# Tuning an antibody against a Brachybacterium exonuclease domain protein

The target is an exonuclease domain-containing protein from Brachybacterium: MLRVDRKLVFLDIEATSLDVHSARPWEIATIERRIDGTEQRTWIMVSDVDLTDADPRALEVGRFEDRRVRDGRARWLSEEMAALWLSRRLTPGCTVVGSNVAGYDLPILAAMLGRWGHSPAWHHHPIDLVTWTQAREAGSPFATVGLTEGSYELSRIAGEQPPAVAGAHTAMGDAMWARAWWDALTETAVAR

The starting binder is an antibody Fv: VH: EVQLVQSGAEVKKPGESLKISCKGSGYDSTIRLVGWVRQMPGKGLEWMGMIFTVLSLIRYSPSFQGQVTISADKSITTAYLQWSSLKASDTAMYYCARYNVYDKVLFLAPWGQGTLVTVSS VL: DIVMTQTPLSSPVTLGQPASISCRSSQSLVSNNGNNYLSWLQQRPGQPPRLLIYKGSTRFSGVPDRFSGSGAGTDFTLKISRVEAEDVGVYYCMQDLKTPDTFGGGTKVEIK

A model of the two together, with the target as the first chain:
Amino acid sequence: MLRVDRKLVFLDIEATSLDVHSARPWEIATIERRIDGTEQRTWIMVSDVDLTDADPRALEVGRFEDRRVRDGRARWLSEEMAALWLSRRLTPGCTVVGSNVAGYDLPILAAMLGRWGHSPAWHHHPIDLVTWTQAREAGSPFATVGLTEGSYELSRIAGEQPPAVAGAHTAMGDAMWARAWWDALTETAVAR
Amino acid sequence: EVQLVQSGAEVKKPGESLKISCKGSGYDSTIRLVGWVRQMPGKGLEWMGMIFTVLSLIRYSPSFQGQVTISADKSITTAYLQWSSLKASDTAMYYCARYNVYDKVLFLAPWGQGTLVTVSS
Amino acid sequence: DIVMTQTPLSSPVTLGQPASISCRSSQSLVSNNGNNYLSWLQQRPGQPPRLLIYKGSTRFSGVPDRFSGSGAGTDFTLKISRVEAEDVGVYYCMQDLKTPDTFGGGTKVEIK
């Protein structure tokens, strides 16, 4: 039985590029799950994101212009204030959970923190739902999951139907997907 | 149902200017993210650049940087490709194509019908 | 720039027989999100290019199921299971992972 003895942070971002070296986050979502099971959501739009090196295709994939509306659901912060906010919430007591989060989301956030004089403090063992699902399947004599299987299929294999509606994807929606995927993956392992 | 309609064929002399257009039509005539592609007679396809019309954010292939200008109108329904001084080597078919997104997946469709540009003395 | 190399340059095929077209990129086309940024286009004689396959293996709407894409990373294949007369034309692979977007040199499919 897995014992979760740390705060979990389900995390997703939207960024200006697929190239992690030039990408800037413009939407950041976290769902903090404390050890006692209570949750806290944070949803940030970065008001002053630098588009100098943006890839227009990444902006279009994220629906950058359509989704940057002040509708009261996300907090609008400068990059400096977003970095400060996250530096206070992503502490050594937390483990980050997400899809491809180690290779994409976290390096981008670490660079943002560094630009404003903060150091990343989250635990150095993030949980990547892709690799955790692959590892669970590797223990099954009936599994045929390949090493290049996509996150949507791995989510289904874990027992969580991925989001079906295009245009409805937000960083908060994808953070909630990560949470549901984690629950499906660990609840199945715990229960049977 | 969404179509891209390009301006008609052009016959020009070296040194002349030219601006060709690519206009969205149908249910959603906005063209948001459009690429331009050259095909020289009997040759393959060459990517020239793209424009994200909402932000006027333009990216050029290095081979075409400084050789052409990509732009769009204020209503973001028409993209343009423009030469200040045509060369005989600009004789080619020019296509526009729209980058579309469905379920976070990018794809390049539809394509315009093409605009043939002929530059000869 | 990412170089795209297609083989063969020409593929004469007997009607009803399969055709296979290869595309190799100079760099991996897999992004950090696990997707392959590889598309296949068809250009029939006298017509603009038409999207067949995107994301390496996803068939675009309205494309017959005799067209299939496979591969990942640097090596991709387009297959036509049973070539029909309407499949004559030039086929291009294209990458859109890194600007500038680049195309393969094309493969001409023709009925022999």

All structures and binding effects here are inferred by computation, not observed in experiments. Numbering runs sequentially along each chain rather than following an antibody scheme.

The site centers on a helical stretch of the target that includes P56, R57, E60 and V61. Target R57 lies against heavy-chain Y99 and L106 and forms a salt bridge with light-chain D101. Heavy-chain R32 pairs with target E60 and D66, and heavy-chain K104 with target E14 and D174. Each round makes a few swaps in the template, the best design so far.

## CDR-H2 and its neighboring loops

Round 1 combines heavy-chain L57N in CDR-H2 with light-chain Y37F in CDR-L1, and is predicted to bind more weakly. The asparagine still rests on target P56, but the phenylalanine largely loses the tyrosine's contact with target L18. Elsewhere, the salt bridge from heavy-chain K104 to target E14 disappears. Either swap could be responsible.

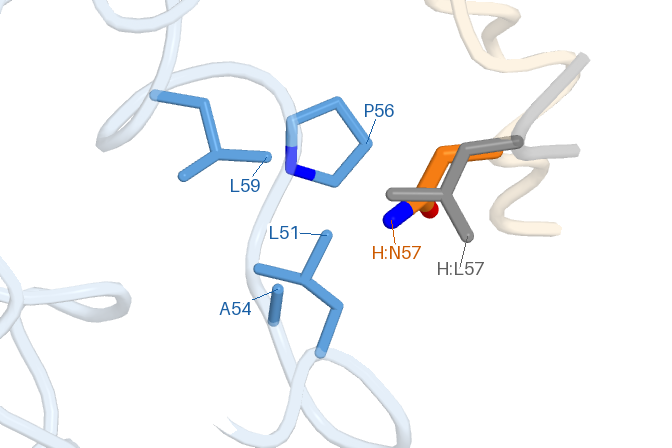
Heavy-chain L57N, with the old side chain in gray, the new one in orange, and target L51, A54, P56 and L59 in blue. In every panel, a dashed line is a polar contact in that particular model; the description keeps to bonds found in a majority of the models.

Round 2 makes heavy-chain V54N and, in CDR-H3, D103L, leaving predicted binding about the same. The asparagine adds a hydrogen bond to target E65, while the leucine trades one with target Y152 for nonpolar contact with target V165. These changes may cancel, or each may matter little. The template stays.

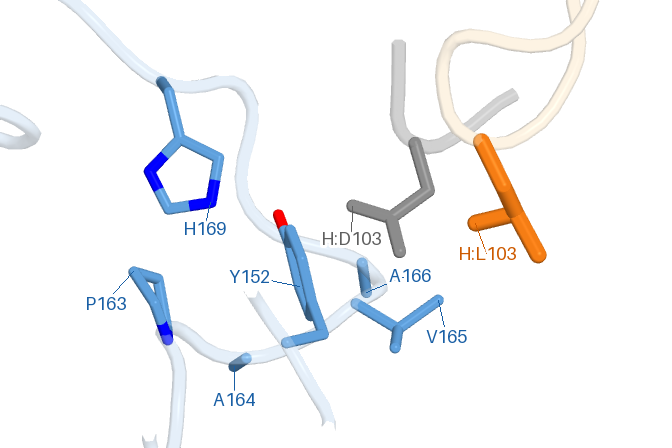
Heavy-chain D103L near target Y152, V165, A166 and H169.

With heavy-chain L57V, Y99N and D103Q, round 3 is computed to be strongly unfavorable. No reliable bound arrangement emerges, so the new contacts are unknown. The original residues touch target P56, R57 and Y152, respectively, and losing the tyrosine ring beside that arginine is one plausible cause.

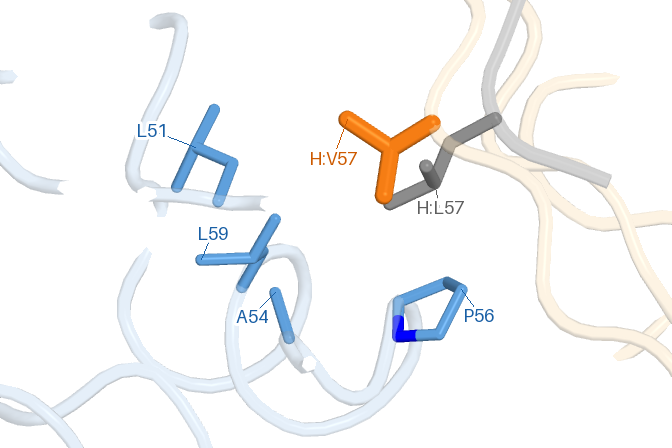
Heavy-chain L57V beside target L51, A54, P56 and L59.

Round 4 pairs heavy-chain R59P with D103E, and predicted binding weakens. The arginine donates hydrogen bonds to the backbone of target T52 and A54, which proline cannot do, although it still touches target P56. The glutamate lies against target V165 in place of the aspartate's bond to target Y152.

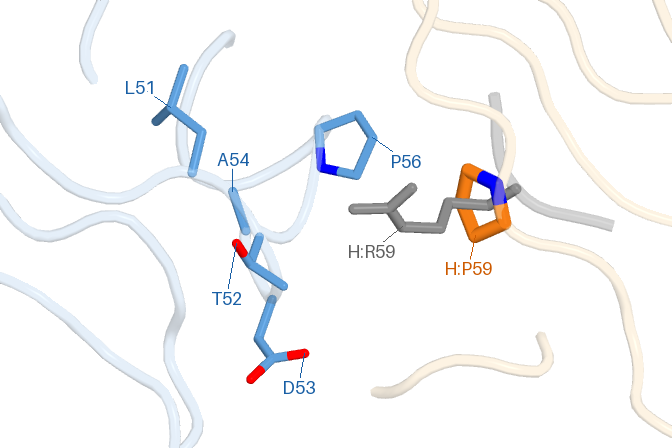
Heavy-chain R59P with target L51, T52, D53, A54 and P56.

## The light-chain loops and the surroundings of target R57

Round 5 brings light-chain N32H in CDR-L1 and L97I in CDR-L3, and the design is predicted to bind more tightly. The histidine stays against target Y104, and a backbone hydrogen bond with target N100 replaces the one to target G103. Light-chain residue 97 only grazes the target either way. Light-chain S31 also gains contact with target L18, and heavy-chain R59 bonds to the backbone of target L51, suggesting a subtly better fit. Both swaps enter the template.

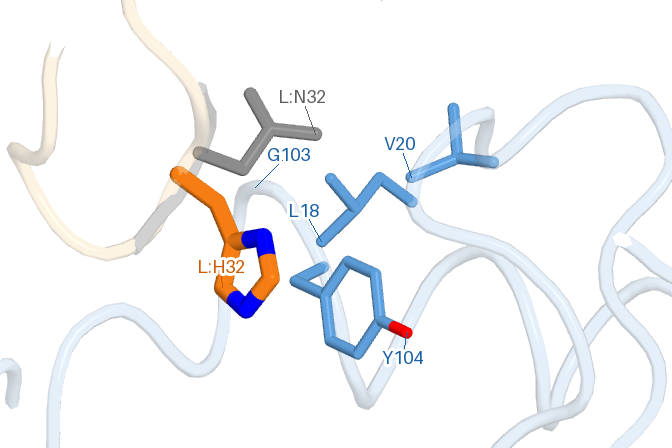
Light-chain N32H among target L18, V20, G103 and Y104.

In round 6, heavy-chain L57S and Y102E plus light-chain D96G are computed to be unfavorable. The glutamate gives up the tyrosine's contact with target A166, and the serine, like the template's leucine, only brushes target P56. The glycine keeps the hydrogen bond to target R57, which uses the binder's backbone. Heavy-chain R59 and Y99 also lose contacts, so some of the cost may be indirect.

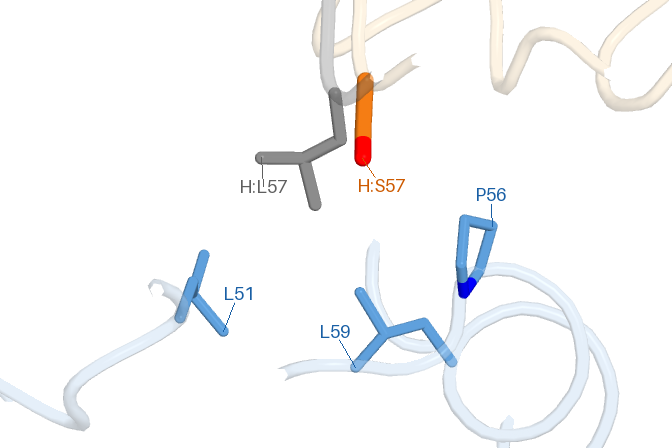
Heavy-chain L57S next to target L51, P56 and L59.

Round 7 tries heavy-chain L55Y and Y99D with light-chain D101E, and is predicted to bind much more weakly. The new tyrosine still meets target F64 and E65, and the glutamate preserves the salt bridge to target R57. Heavy-chain D99, however, scarcely reaches that arginine. Its flat charged group may be better served by a neighboring ring than by another acid.

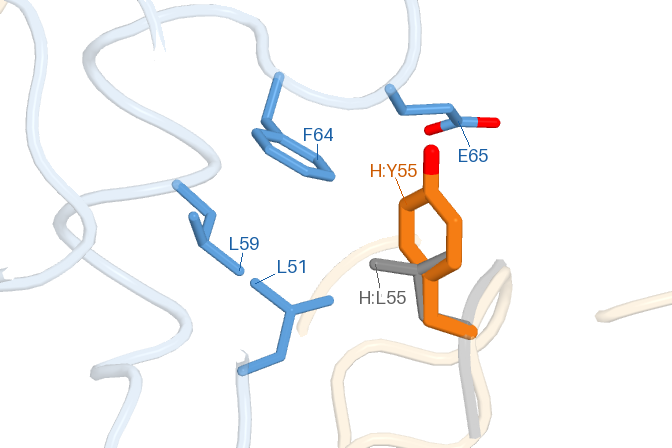
Heavy-chain L55Y with target L51, L59, F64 and E65.

Heavy-chain D103S and L106I, both in CDR-H3, make up round 8 and are computed to be unfavorable. Heavy-chain residue 103 only skims target V165 before and after. The leucine spans target R57 and V61, whereas isoleucine, which branches closer to the backbone, reaches only the arginine. Light-chain T99 also loses its hydrogen bond to target R57, so side-chain shape appears to matter here.

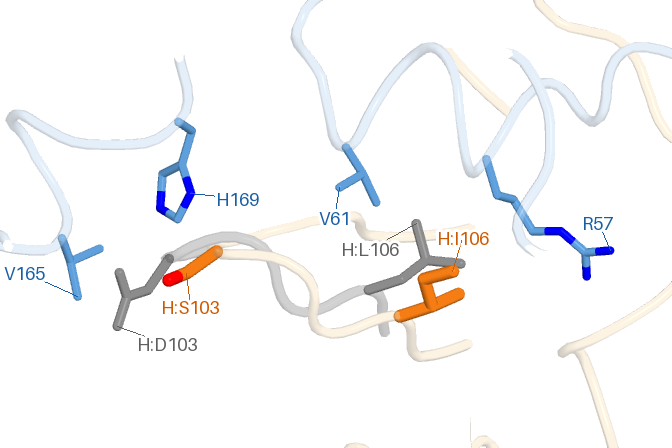
Heavy-chain L106I and D103S with target R57, V61, V165 and H169.

## The rim along target P56 and E65

Round 9 combines heavy-chain L57I with light-chain I97L, and predicted binding holds level. The isoleucine sits more fully on target P56, while heavy-chain R59 lets go of target L51. Restoring the light-chain leucine at no evident cost hints that the histidine matters more in round 5, though the accompanying swap prevents a clean test. Neither change is kept.

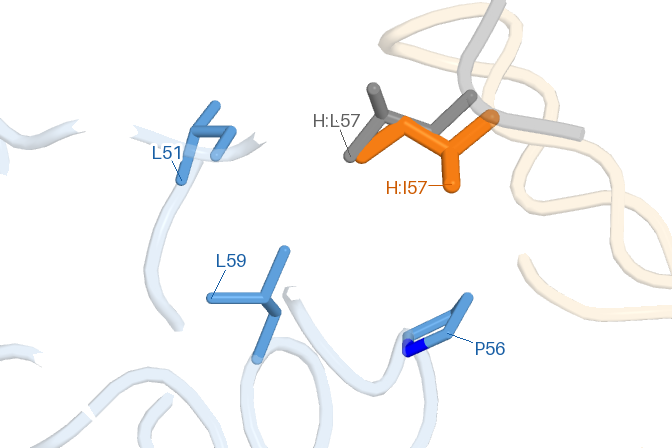
Heavy-chain L57I alongside target L51, P56 and L59.

For round 10, heavy-chain L55R and light-chain I97V are computed to be roughly neutral. The arginine leaves target F64, touches target L51 and forms a salt bridge with target E65, while the valine remains peripheral. Losses elsewhere, including heavy-chain Y99 against target R57, may offset the new charge pair. The template is unchanged.

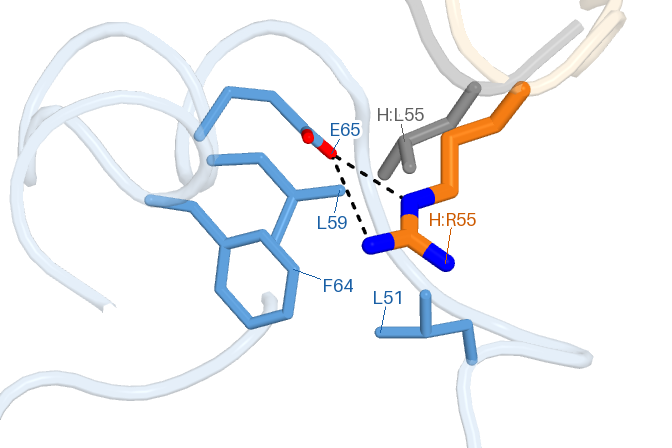
Heavy-chain L55R near target L51, L59, F64 and E65.

Round 11 introduces heavy-chain V54R and light-chain S31D, with no clear change in predicted binding. They touch target E65 and L18, respectively, just as their predecessors do. The arginine forms no salt bridge, a reminder that neighboring opposite charges need not pair. Both swaps are set aside.

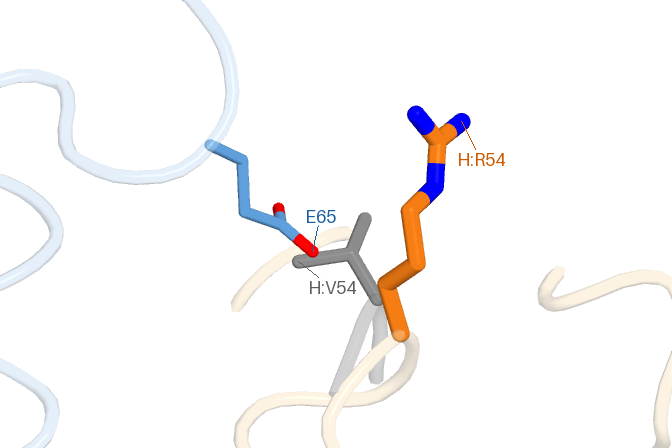
Heavy-chain V54R beside target E65.

## The central helix and the loop before it

Round 12 makes heavy-chain R32K in CDR-H1 and V101F in CDR-H3, and is predicted to bind more weakly. Lysine keeps the charge but loses the salt bridges to target E60 and D66, perhaps for lack of arginine's reach and broad tip. The phenylalanine retains the valine's contact with target V61 but not E60. Heavy-chain K104 also parts from target E14.

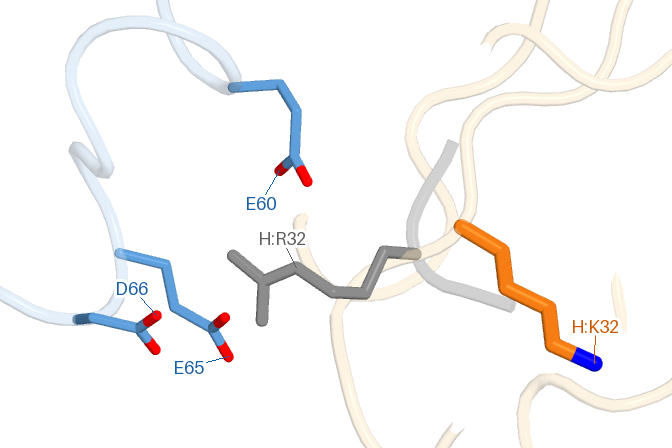
Heavy-chain R32K with target E60, E65 and D66.

Heavy-chain L33W, F52W and L55Y enlarge side chains in CDR-H1 and CDR-H2 for round 13, and the computed effect is strongly unfavorable. Both tryptophans remain on the helix, and heavy-chain W52 adds a hydrogen bond to target E60. Yet heavy-chain residues 52 and 55 leave target E65, while heavy-chain R32 loses target D66 and heavy-chain R59 loses target L51 and P56. The added bulk may displace its neighbors.

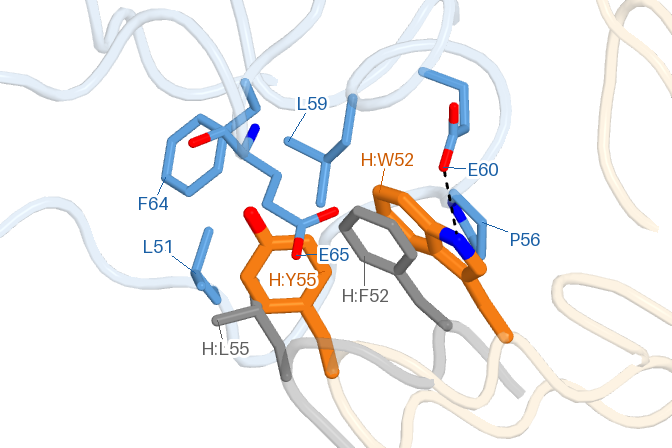
Heavy-chain F52W and L55Y with target P56, L59, E60, F64 and E65.

In round 14, heavy-chain L57V and L106Q join light-chain D96E, and predicted binding is weaker. The valine touches target L59, and the glutamate keeps the backbone bond to target R57. The polar glutamine gives up the leucine's packing against target R57 and V61, a likely cost that echoes round 8. Heavy-chain R32 and R59 also switch some partners.

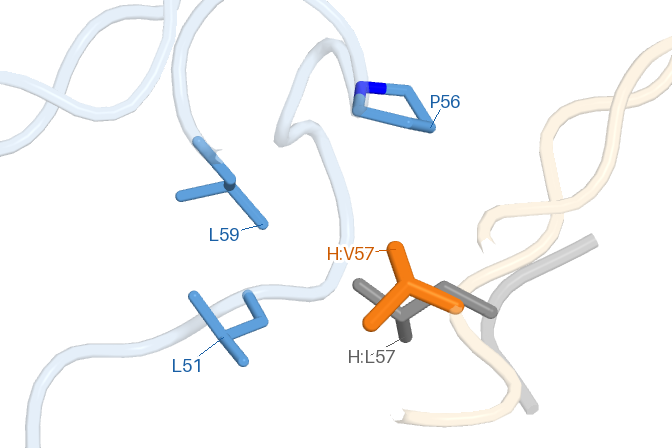
Heavy-chain L57V near target L51, P56 and L59.

Round 15, with heavy-chain R59Y and V101I, is predicted to bind far more weakly. The isoleucine preserves contact with target E60 and V61, but the tyrosine finds no lasting partner where arginine bonds to the backbone of target L51, T52 and A54. Together with round 4, this suggests that the loop's carbonyls need a long, flexible donor. The bond from light-chain T99 to target R57 goes too.

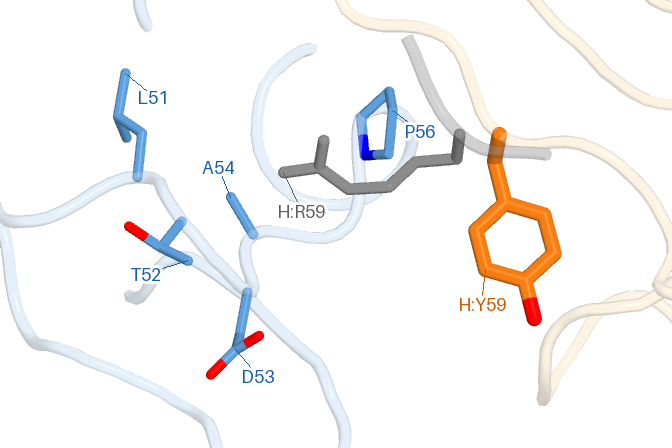
Heavy-chain R59Y beside target L51, T52, D53, A54 and P56.

Round 16 combines heavy-chain L55F and Y99D with light-chain D96W, a set computed to be highly unfavorable. The modelled complex is too uncertain to explain the result. In the template, the leucine lies on target F64 and E65 and the other two residues engage target R57, so disruption around that arginine is plausible.

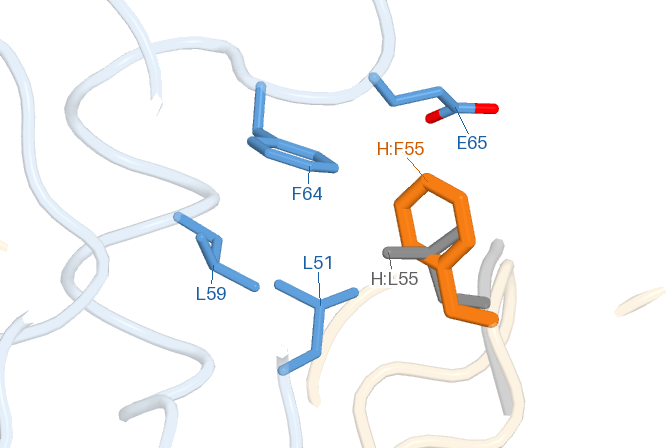
Heavy-chain L55F with target L51, L59, F64 and E65.

## The acidic patch at target E14 and D174

Round 17 makes heavy-chain F52L, K104R and A109D, and is predicted to bind more tightly. The arginine in CDR-H3 keeps the salt bridges to target E14 and D174, loses contact with target V61 and adds a hydrogen bond to target H169. Its broad tip may serve these polar partners better than lysine's single amine. The leucine stays on target P56 and L59 but leaves E65, and heavy-chain residue 109 has no stable target contact before or after. All three swaps enter the template, with their separate contributions unresolved.

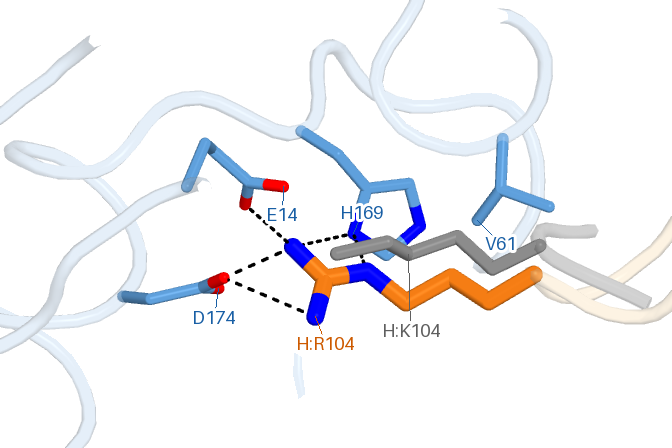
Heavy-chain K104R among target E14, V61, H169 and D174.

## The whole interface

The best design carries heavy-chain F52L, K104R and A109D with light-chain N32H and L97I. It is predicted to bind more tightly than the start, and its interface is modelled with confidence.

Its sequence is: VH: EVQLVQSGAEVKKPGESLKISCKGSGYDSTIRLVGWVRQMPGKGLEWMGMILTVLSLIRYSPSFQGQVTISADKSITTAYLQWSSLKASDTAMYYCARYNVYDRVLFLDPWGQGTLVTVSS VL: DIVMTQTPLSSPVTLGQPASISCRSSQSLVSHNGNNYLSWLQQRPGQPPRLLIYKGSTRFSGVPDRFSGSGAGTDFTLKISRVEAEDVGVYYCMQDIKTPDTFGGGTKVEIK

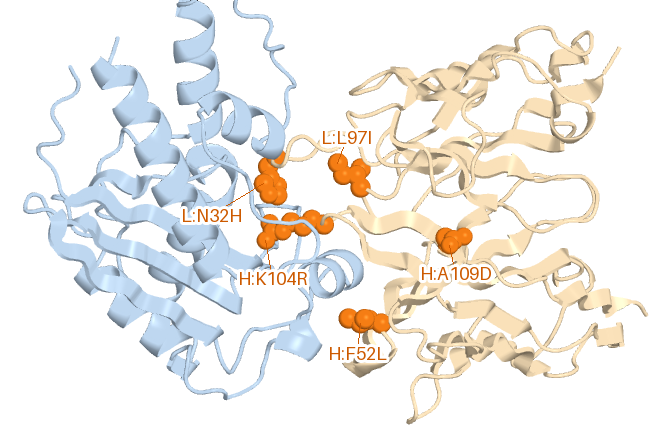
The final complex, with the target in pale blue, the binder in pale orange and the side chains that differ from the start as orange spheres.

The predictions favor enclosing target R57 with an aromatic ring at heavy-chain 99, leucine at heavy-chain 106 and polar partners at light-chain D96, T99 and D101. Moderately sized nonpolar residues at heavy-chain 33, 50, 52 and 101 cover the helix. Around them, arginines suit heavy-chain 32 for target E60 and D66, heavy-chain 59 for the target's loop backbone, and heavy-chain 104 for target E14, H169 and D174. Histidine appears to suit light-chain 32, beside target Y104.

Heavy-chain 54 and light-chain 97 look tolerant, and added positive charge near target E65 brings no clear predicted gain. Because the swaps come in groups, each preference is an inference. On that basis, the predictions favor avoiding small polar residues at heavy-chain 99, aromatic rings at heavy-chain 55, extra bulk along the helix, and replacements for heavy-chain R32, R59 or L106.